# Side-chain changes in a minibinder against a HigA family antidote protein

The target is the addiction module antidote protein, HigA family, from Phyllobacterium.

Target sequence: MMMKTPANRWTPHWAIHPGEHLRECIEAHGLTTEEFARRIEVPVAIVDAIIAGQHPITLDIATCIDRTLGIMPELWFVLQLRWQRYQESFQASA

Starting binder sequence: SIVYHQIHAVMPAGSPGLVEEAADTLVDFLEMRGDRGATIAVRLTKDGYAEFHVRAEARDAEKVRQILRFYKMRFRLRAEKRSQQ

Predicted structure:
Amino acid sequence: MMMKTPANRWTPHWAIHPGEHLRECIEAHGLTTEEFARRIEVPVAIVDAIIAGQHPITLDIATCIDRTLGIMPELWFVLQLRWQRYQESFQASA
Amino acid sequence: SIVYHQIHAVMPAGSPGLVEEAADTLVDFLEMRGDRGATIAVRLTKDGYAEFHVRAEARDAEKVRQILRFYKMRFRLRAEKRSQQ
Repeated sequence: MMMKTPANRWTPHWAIHPGEHLRECIEAHGLTTEEFARRIEVPVAIVDAIIAGQHPITLDIATCIDRTLGIMPELWFVLQLRWQRYQESFQASA
Repeated sequence: SIVYHQIHAVMPAGSPGLVEEAADTLVDFLEMRGDRGATIAVRLTKDGYAEFHVRAEARDAEKVRQILRFYKMRFRLRAEKRSQQ
């Protein structure tokens, strides 16, 4: 059993890009990325870029995801922050 | 005044990485909220389930429940896909 608090966290050994989580959610809802892009009124190329980790999930996009899939924007921001911290730990090798 | 809630959830442990991910997501969310009194405890049962016990401020309790539902949905959907084969 493990207890965690905000005060005792450390740099993660691994992180999953938020786009990978989004891809799984889209699939779990029975949608193609094209159908999902149409529903959130975003070009499919942007959705593909988010999934590939090449485009951030902005507030506008997160709001559309909430409307379409029922997933609160704060979840995506938390996941993006974790990914950013992971990438920064890679760069802080001094 | 600050009131704390205890939030409990039980879900299939399925992928160990996903259980750890869920716990870390809760920690990151509560840190973002500035909840210094929060705790997240995870217990793996011998029956293959993960028990989550979260202490969080009342104002954040519903969002904590939403995070837990998000991961419970993912565990459930993965289990359903496997049973259809």

All structures and outcomes described here come from comparing computed models, and none has been measured.

## Step 1: I40V

Binder I40, on strand 2, shares a backbone hydrogen bond with target K4. Shortening it to valine is predicted to improve binding, and I40V enters the parent sequence, the best design so far. The backbone bond persists, while binder E20 gains a hydrogen bond to target H13 and contacts around target R82 rearrange, so the benefit may be indirect.

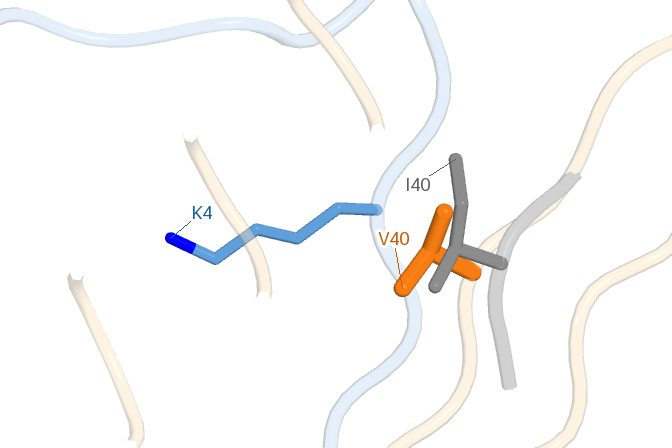
I40V beside target K4, with the old side chain in gray, the new one in orange and the target in blue. Only one of the repeated predictions is pictured each time, with dashes for its possible hydrogen bonds; the discussion ignores those that don't recur across predictions.

## Step 2: E20V+V27D

On binder helix 1, E20 hydrogen-bonds to target H13, and V27 rests against target K4, P6 and R9. Relative to the parent sequence, E20V+V27D makes a poorer predicted binder. V20 has no lasting contact, and D27 forms a salt bridge with target R9 but leaves K4 and P6. Either loss could be responsible.

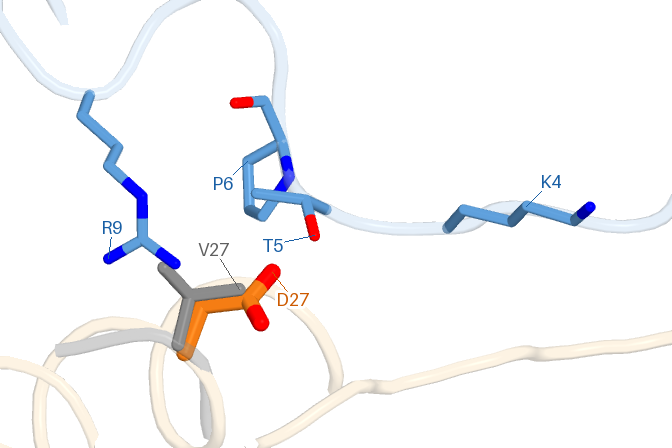
V27D with target K4, T5, P6 and R9.

## Step 3: D24I

Binder D24, on helix 1, forms salt bridges with target K4 and R82. The D24I variant shows poorer predicted binding. Isoleucine reaches target W10, but this hydrophobic contact probably cannot replace a carboxylate between basic side chains.

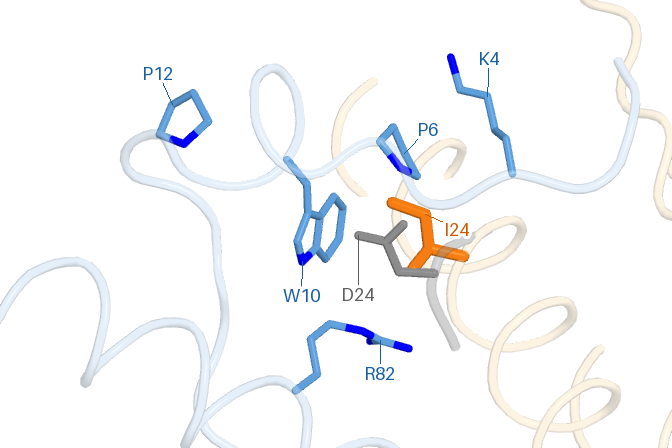
D24I with target K4, W10 and R82.

## Step 4: M32Y+Y71L

Binder M32, on helix 1, grazes target E74 and V78, while Y71, on helix 2, grazes target H21 and L79. Placed in the parent sequence, M32Y+Y71L shifts modelled binding unfavorably. Y32 settles against target V78, but L71 makes no stable contact and binder F70 parts from target H21. Weaker packing by helix 2 is one possible cause, although neither change is tested alone.

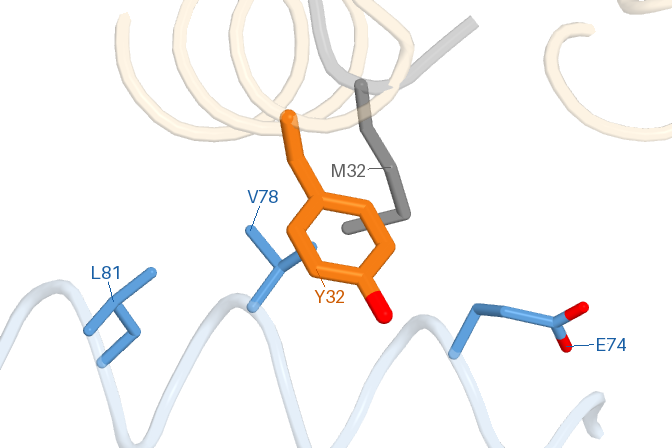
M32Y with target E74, V78 and L81.

## Step 5: A38Y+V40F

The binder's loop residue A38 lies at the edge of target T5 and P6, and its V40 pairs with the backbone of target K4. For A38Y+V40F the prediction is no real difference, and the parent sequence is retained. Neither ring engages the target steadily, and the backbone bonds from binder positions 40 and 42 disappear. New polar contacts from binder T25 and D28 to target R82 may compensate.

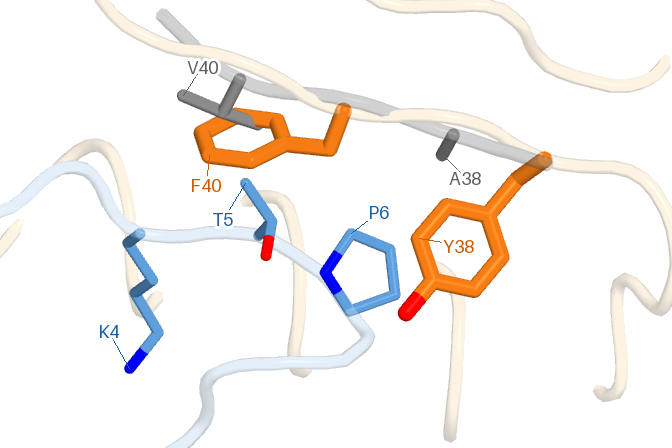
A38Y+V40F with target K4, T5 and P6.

## Step 6: E20D+E21V

Binder E20 hydrogen-bonds to target H13, while its neighbor E21 hydrogen-bonds to target H21 and lies against R82. E20D+E21V makes a far poorer predicted binder than the parent sequence. D20 only skims target M2, K4 and H13, and V21 meets target W14. Both side chains seem unable to preserve the polar contacts of the longer glutamates.

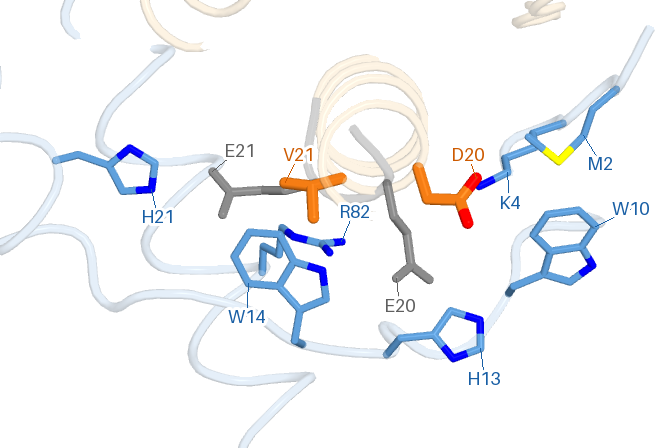
E20D+E21V with target H13, W14, H21 and R82.

## Step 7: A38G

Binder A38 makes only marginal contact with target T5 and P6 from its loop. The A38G variant shows poorer computed binding. Glycine keeps the same faint contacts, so these do not explain the result. A more flexible loop may contribute, as may the loss elsewhere of the salt bridge between binder K81 and target E27.

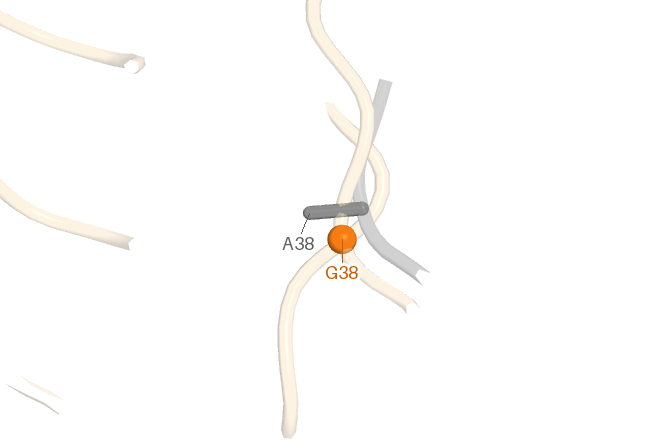
A38G, with no target residue near enough to be drawn.

## Step 8: G17H

Binder G17, on helix 1, scarcely reaches target W14. G17H leaves predicted binding about where it was and is not carried forward. Histidine lies against W14, but binder R74 and R78 lose their salt bridges to target E24, which may cancel any gain.

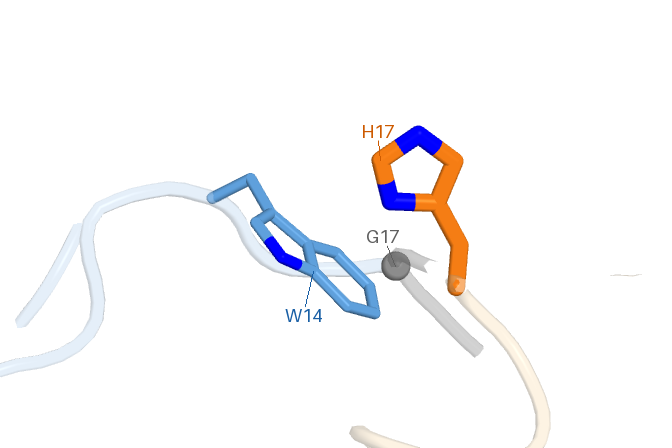
G17H beside target W14.

## Step 9: E21W

Binder E21 contacts target H21 and R82 from helix 1. With E21W, predicted binding is worse. Tryptophan covers target W14, I16 and H21 and still hydrogen-bonds to H21, yet binder E20 loses its bond to target H13. The added surface apparently does not repay that loss and the removal of a negative charge near target R82.

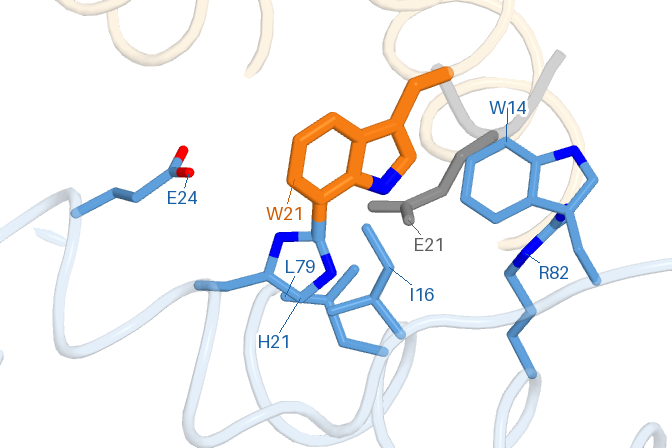
E21W with target W14, I16, H21 and R82.

## Step 10: E21V

Here valine alone replaces binder E21, the partner of target H21 and R82. Relative to the parent sequence, E21V is expected to make a poorer binder. V21 touches target W14, and the hydrogen bonds to target H21 and H13 are lost, which suggests that glutamate suits this site better than either hydrophobic residue. The larger decline in step 6 implies that E20D adds a cost there.

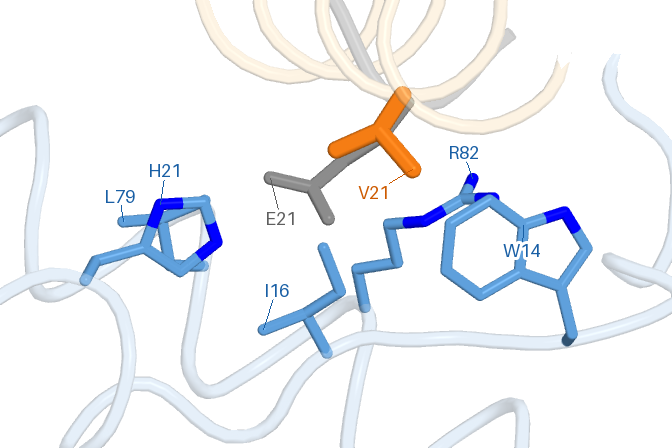
E21V with target W14, I16, H21 and R82.

## Step 11: G17R+T25V

On binder helix 1, G17 just brushes target W14, and T25 sits against target V78. The G17R+T25V variant shows better predicted binding and becomes the parent sequence. R17 now lies on target W14, as does binder E21, and V25 keeps the contact with V78. Arginine can stack on an indole ring, and valine offers a nonpolar neighbor a methyl in place of a hydroxyl. Either could account for the gain.

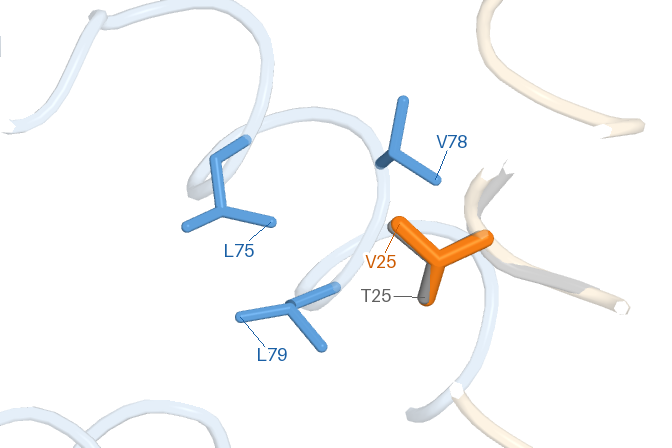
T25V with target L75, V78 and L79.

## Step 12: E20K

In this parent sequence, binder E20 is only loosely in touch with target K4, H13 and W14. E20K shifts modelled binding very unfavorably. Lysine meets target M3, binder D24 loses its salt bridge to target K4, and binder E21 separates from target W14 and R82. A positive charge near target K4 probably unsettles this acidic face of helix 1.

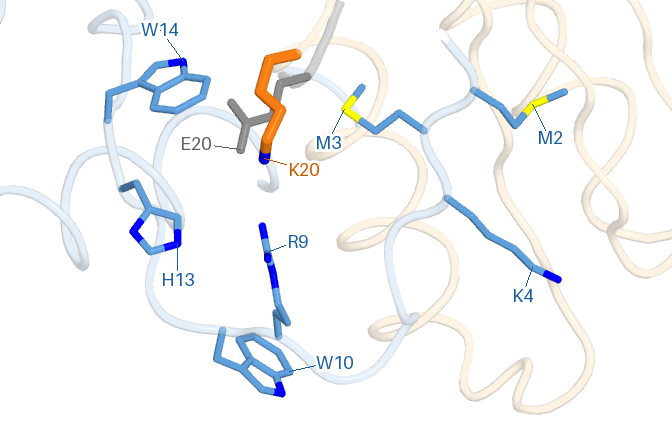
E20K with target M3, K4, H13 and W14.

## Step 13: A41Y

Binder A41, on strand 2, touches target M1. The computed result for A41Y is essentially no difference, so alanine stays. Tyrosine touches the same methionine and no other contact changes, suggesting that the ring is accommodated but adds little.

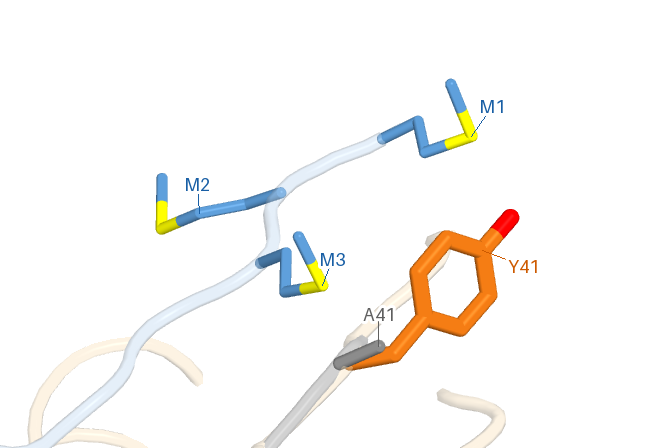
A41Y with target M1, M2 and M3.

## Step 14: V27E

Binder V27, on helix 1, nestles against target K4 and P6. Relative to the parent sequence, V27E makes a poorer predicted binder. The glutamate finds no stable partner, the binder moves on the target, and binder D24 loses its salt bridge to target K4. Despite the nearby lysine, the site seems to prefer compact nonpolar packing, consistent with step 2.

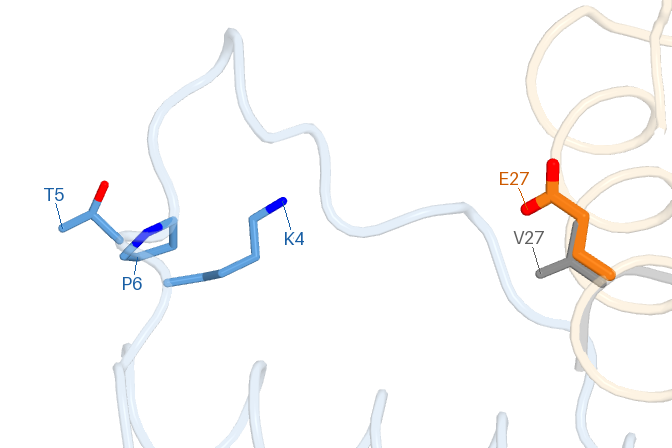
V27E with target K4, T5 and P6.

## Step 15: R17Y+F70M

Binder R17 rests on target W14, and F70, on helix 2, fits among target H21, C25, I71 and L75. The R17Y+F70M variant shows poorer modelled binding. Y17 stays on W14, while M70 keeps target H21 and L75 but trades C25 and I71 for L79. Binder R74 also loses its hydrogen bond to target H21. Methionine may fill this patch less well than a ring, although R17Y could also be responsible.

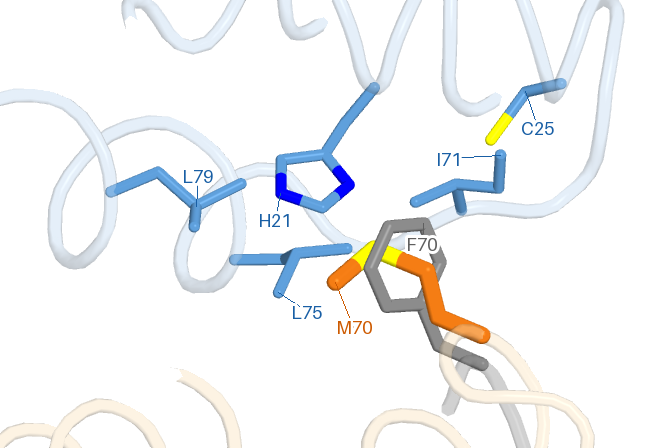
F70M with target H21, C25, I71, L75 and L79.

## Step 16: A41R

Binder A41 lies against M1 at the target's amino terminus. Placed in the parent sequence, A41R leaves predicted binding much as it was and is not kept. Arginine contacts target M3 as well as M1. As with tyrosine, extra reach here appears to matter little.

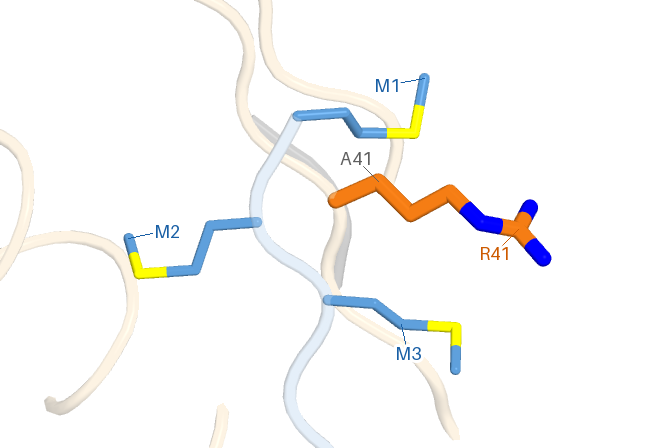
A41R with target M1, M2 and M3.

## Step 17: I67S

Binder I67, on helix 2, presses against target M72. For I67S, the prediction is worse binding. Serine hardly reaches target M72 and L75, and is probably too small and polar to cover this hydrophobic surface.

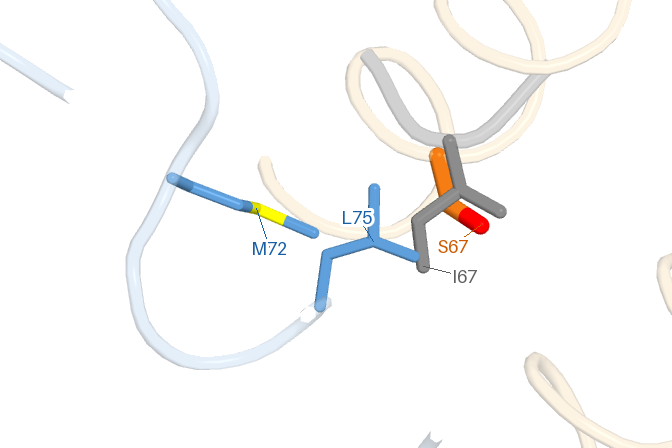
I67S with target M72 and L75.

## Step 18: L30W+R74N

Binder L30, on helix 1, has no regular target contact, whereas R74, on helix 2, hydrogen-bonds to target H21 and forms a salt bridge with E24. L30W+R74N makes a poorer predicted binder than the parent sequence. W30 only grazes target P6, and N74 is left with faint contacts to H21 and E24. Losing the long, charged arginine is the likelier cause, but the changes are not separated.

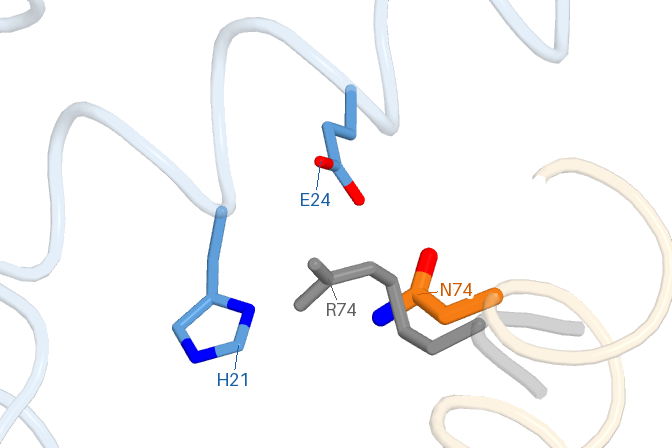
R74N with target H21 and E24.

## Step 19: R78E

Binder R78, on helix 2, forms a salt bridge with target E24. The R78E variant shows better predicted binding and is carried forward. E78 has no persistent target contact. Target E24 now forms a salt bridge with binder K81 and loses the one with binder R74, while binder E20 gains contact with target W14. The contacts do not clearly explain the gain, though glutamate may relieve crowded positive charge along the helix.

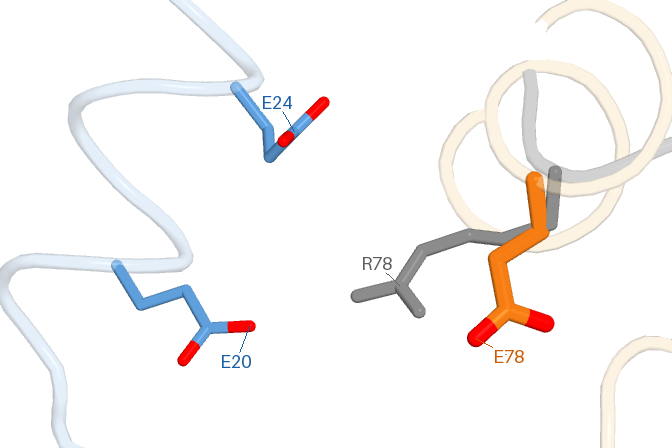
R78E with target E20 and E24.

## G17R+T25V+I40V+R78E

The best design of the series combines these changes and is predicted to bind far better than the starting sequence, with a confidently modelled interface.

Final binder sequence: SIVYHQIHAVMPAGSPRLVEEAADVLVDFLEMRGDRGATVAVRLTKDGYAEFHVRAEARDAEKVRQILRFYKMRFRLEAEKRSQQ

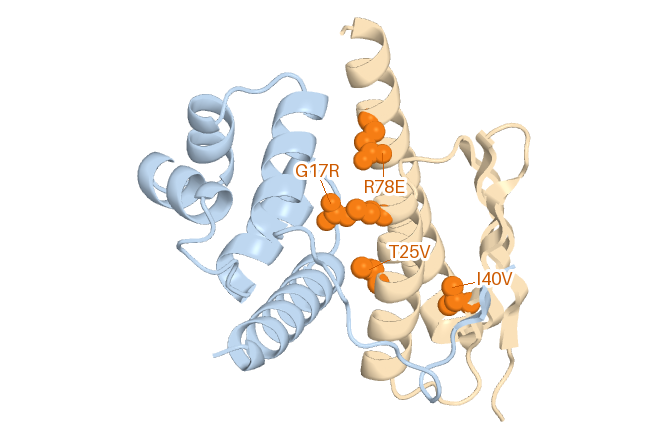
The final complex, with the target in pale blue, the binder in pale orange and side chains that differ from the start as orange spheres.

The predictions favor an acidic face on binder helix 1: glutamate at 20 near target H13 and W14, glutamate at 21 against target H21 and R82, and aspartate at 24 between target K4 and R82. Binder D28 and E31, never varied, extend this face to target R9. Valine suits binder position 27, and arginine at 17 with valine at 25 is favored as a pair, facing target W14 and V78.

On binder helix 2, the models favor hydrophobic I67 against target M72. They probably also favor aromatic F70 against target C25, I71 and L75, and R74 beside target H21, though both are varied only in pairs. Binder position 78 does better with glutamate than arginine, despite the lost salt bridge. Binder strand 2 pairs with the target through its backbone, does better with valine than isoleucine at 40, and tolerates large side chains at 41 without benefit.

The predictions weigh most heavily against lysine at binder position 20 and against E20D+E21V. They also disfavor hydrophobic replacements at 21 or 24, an acid at 27, glycine at 38 and a small polar residue at 67.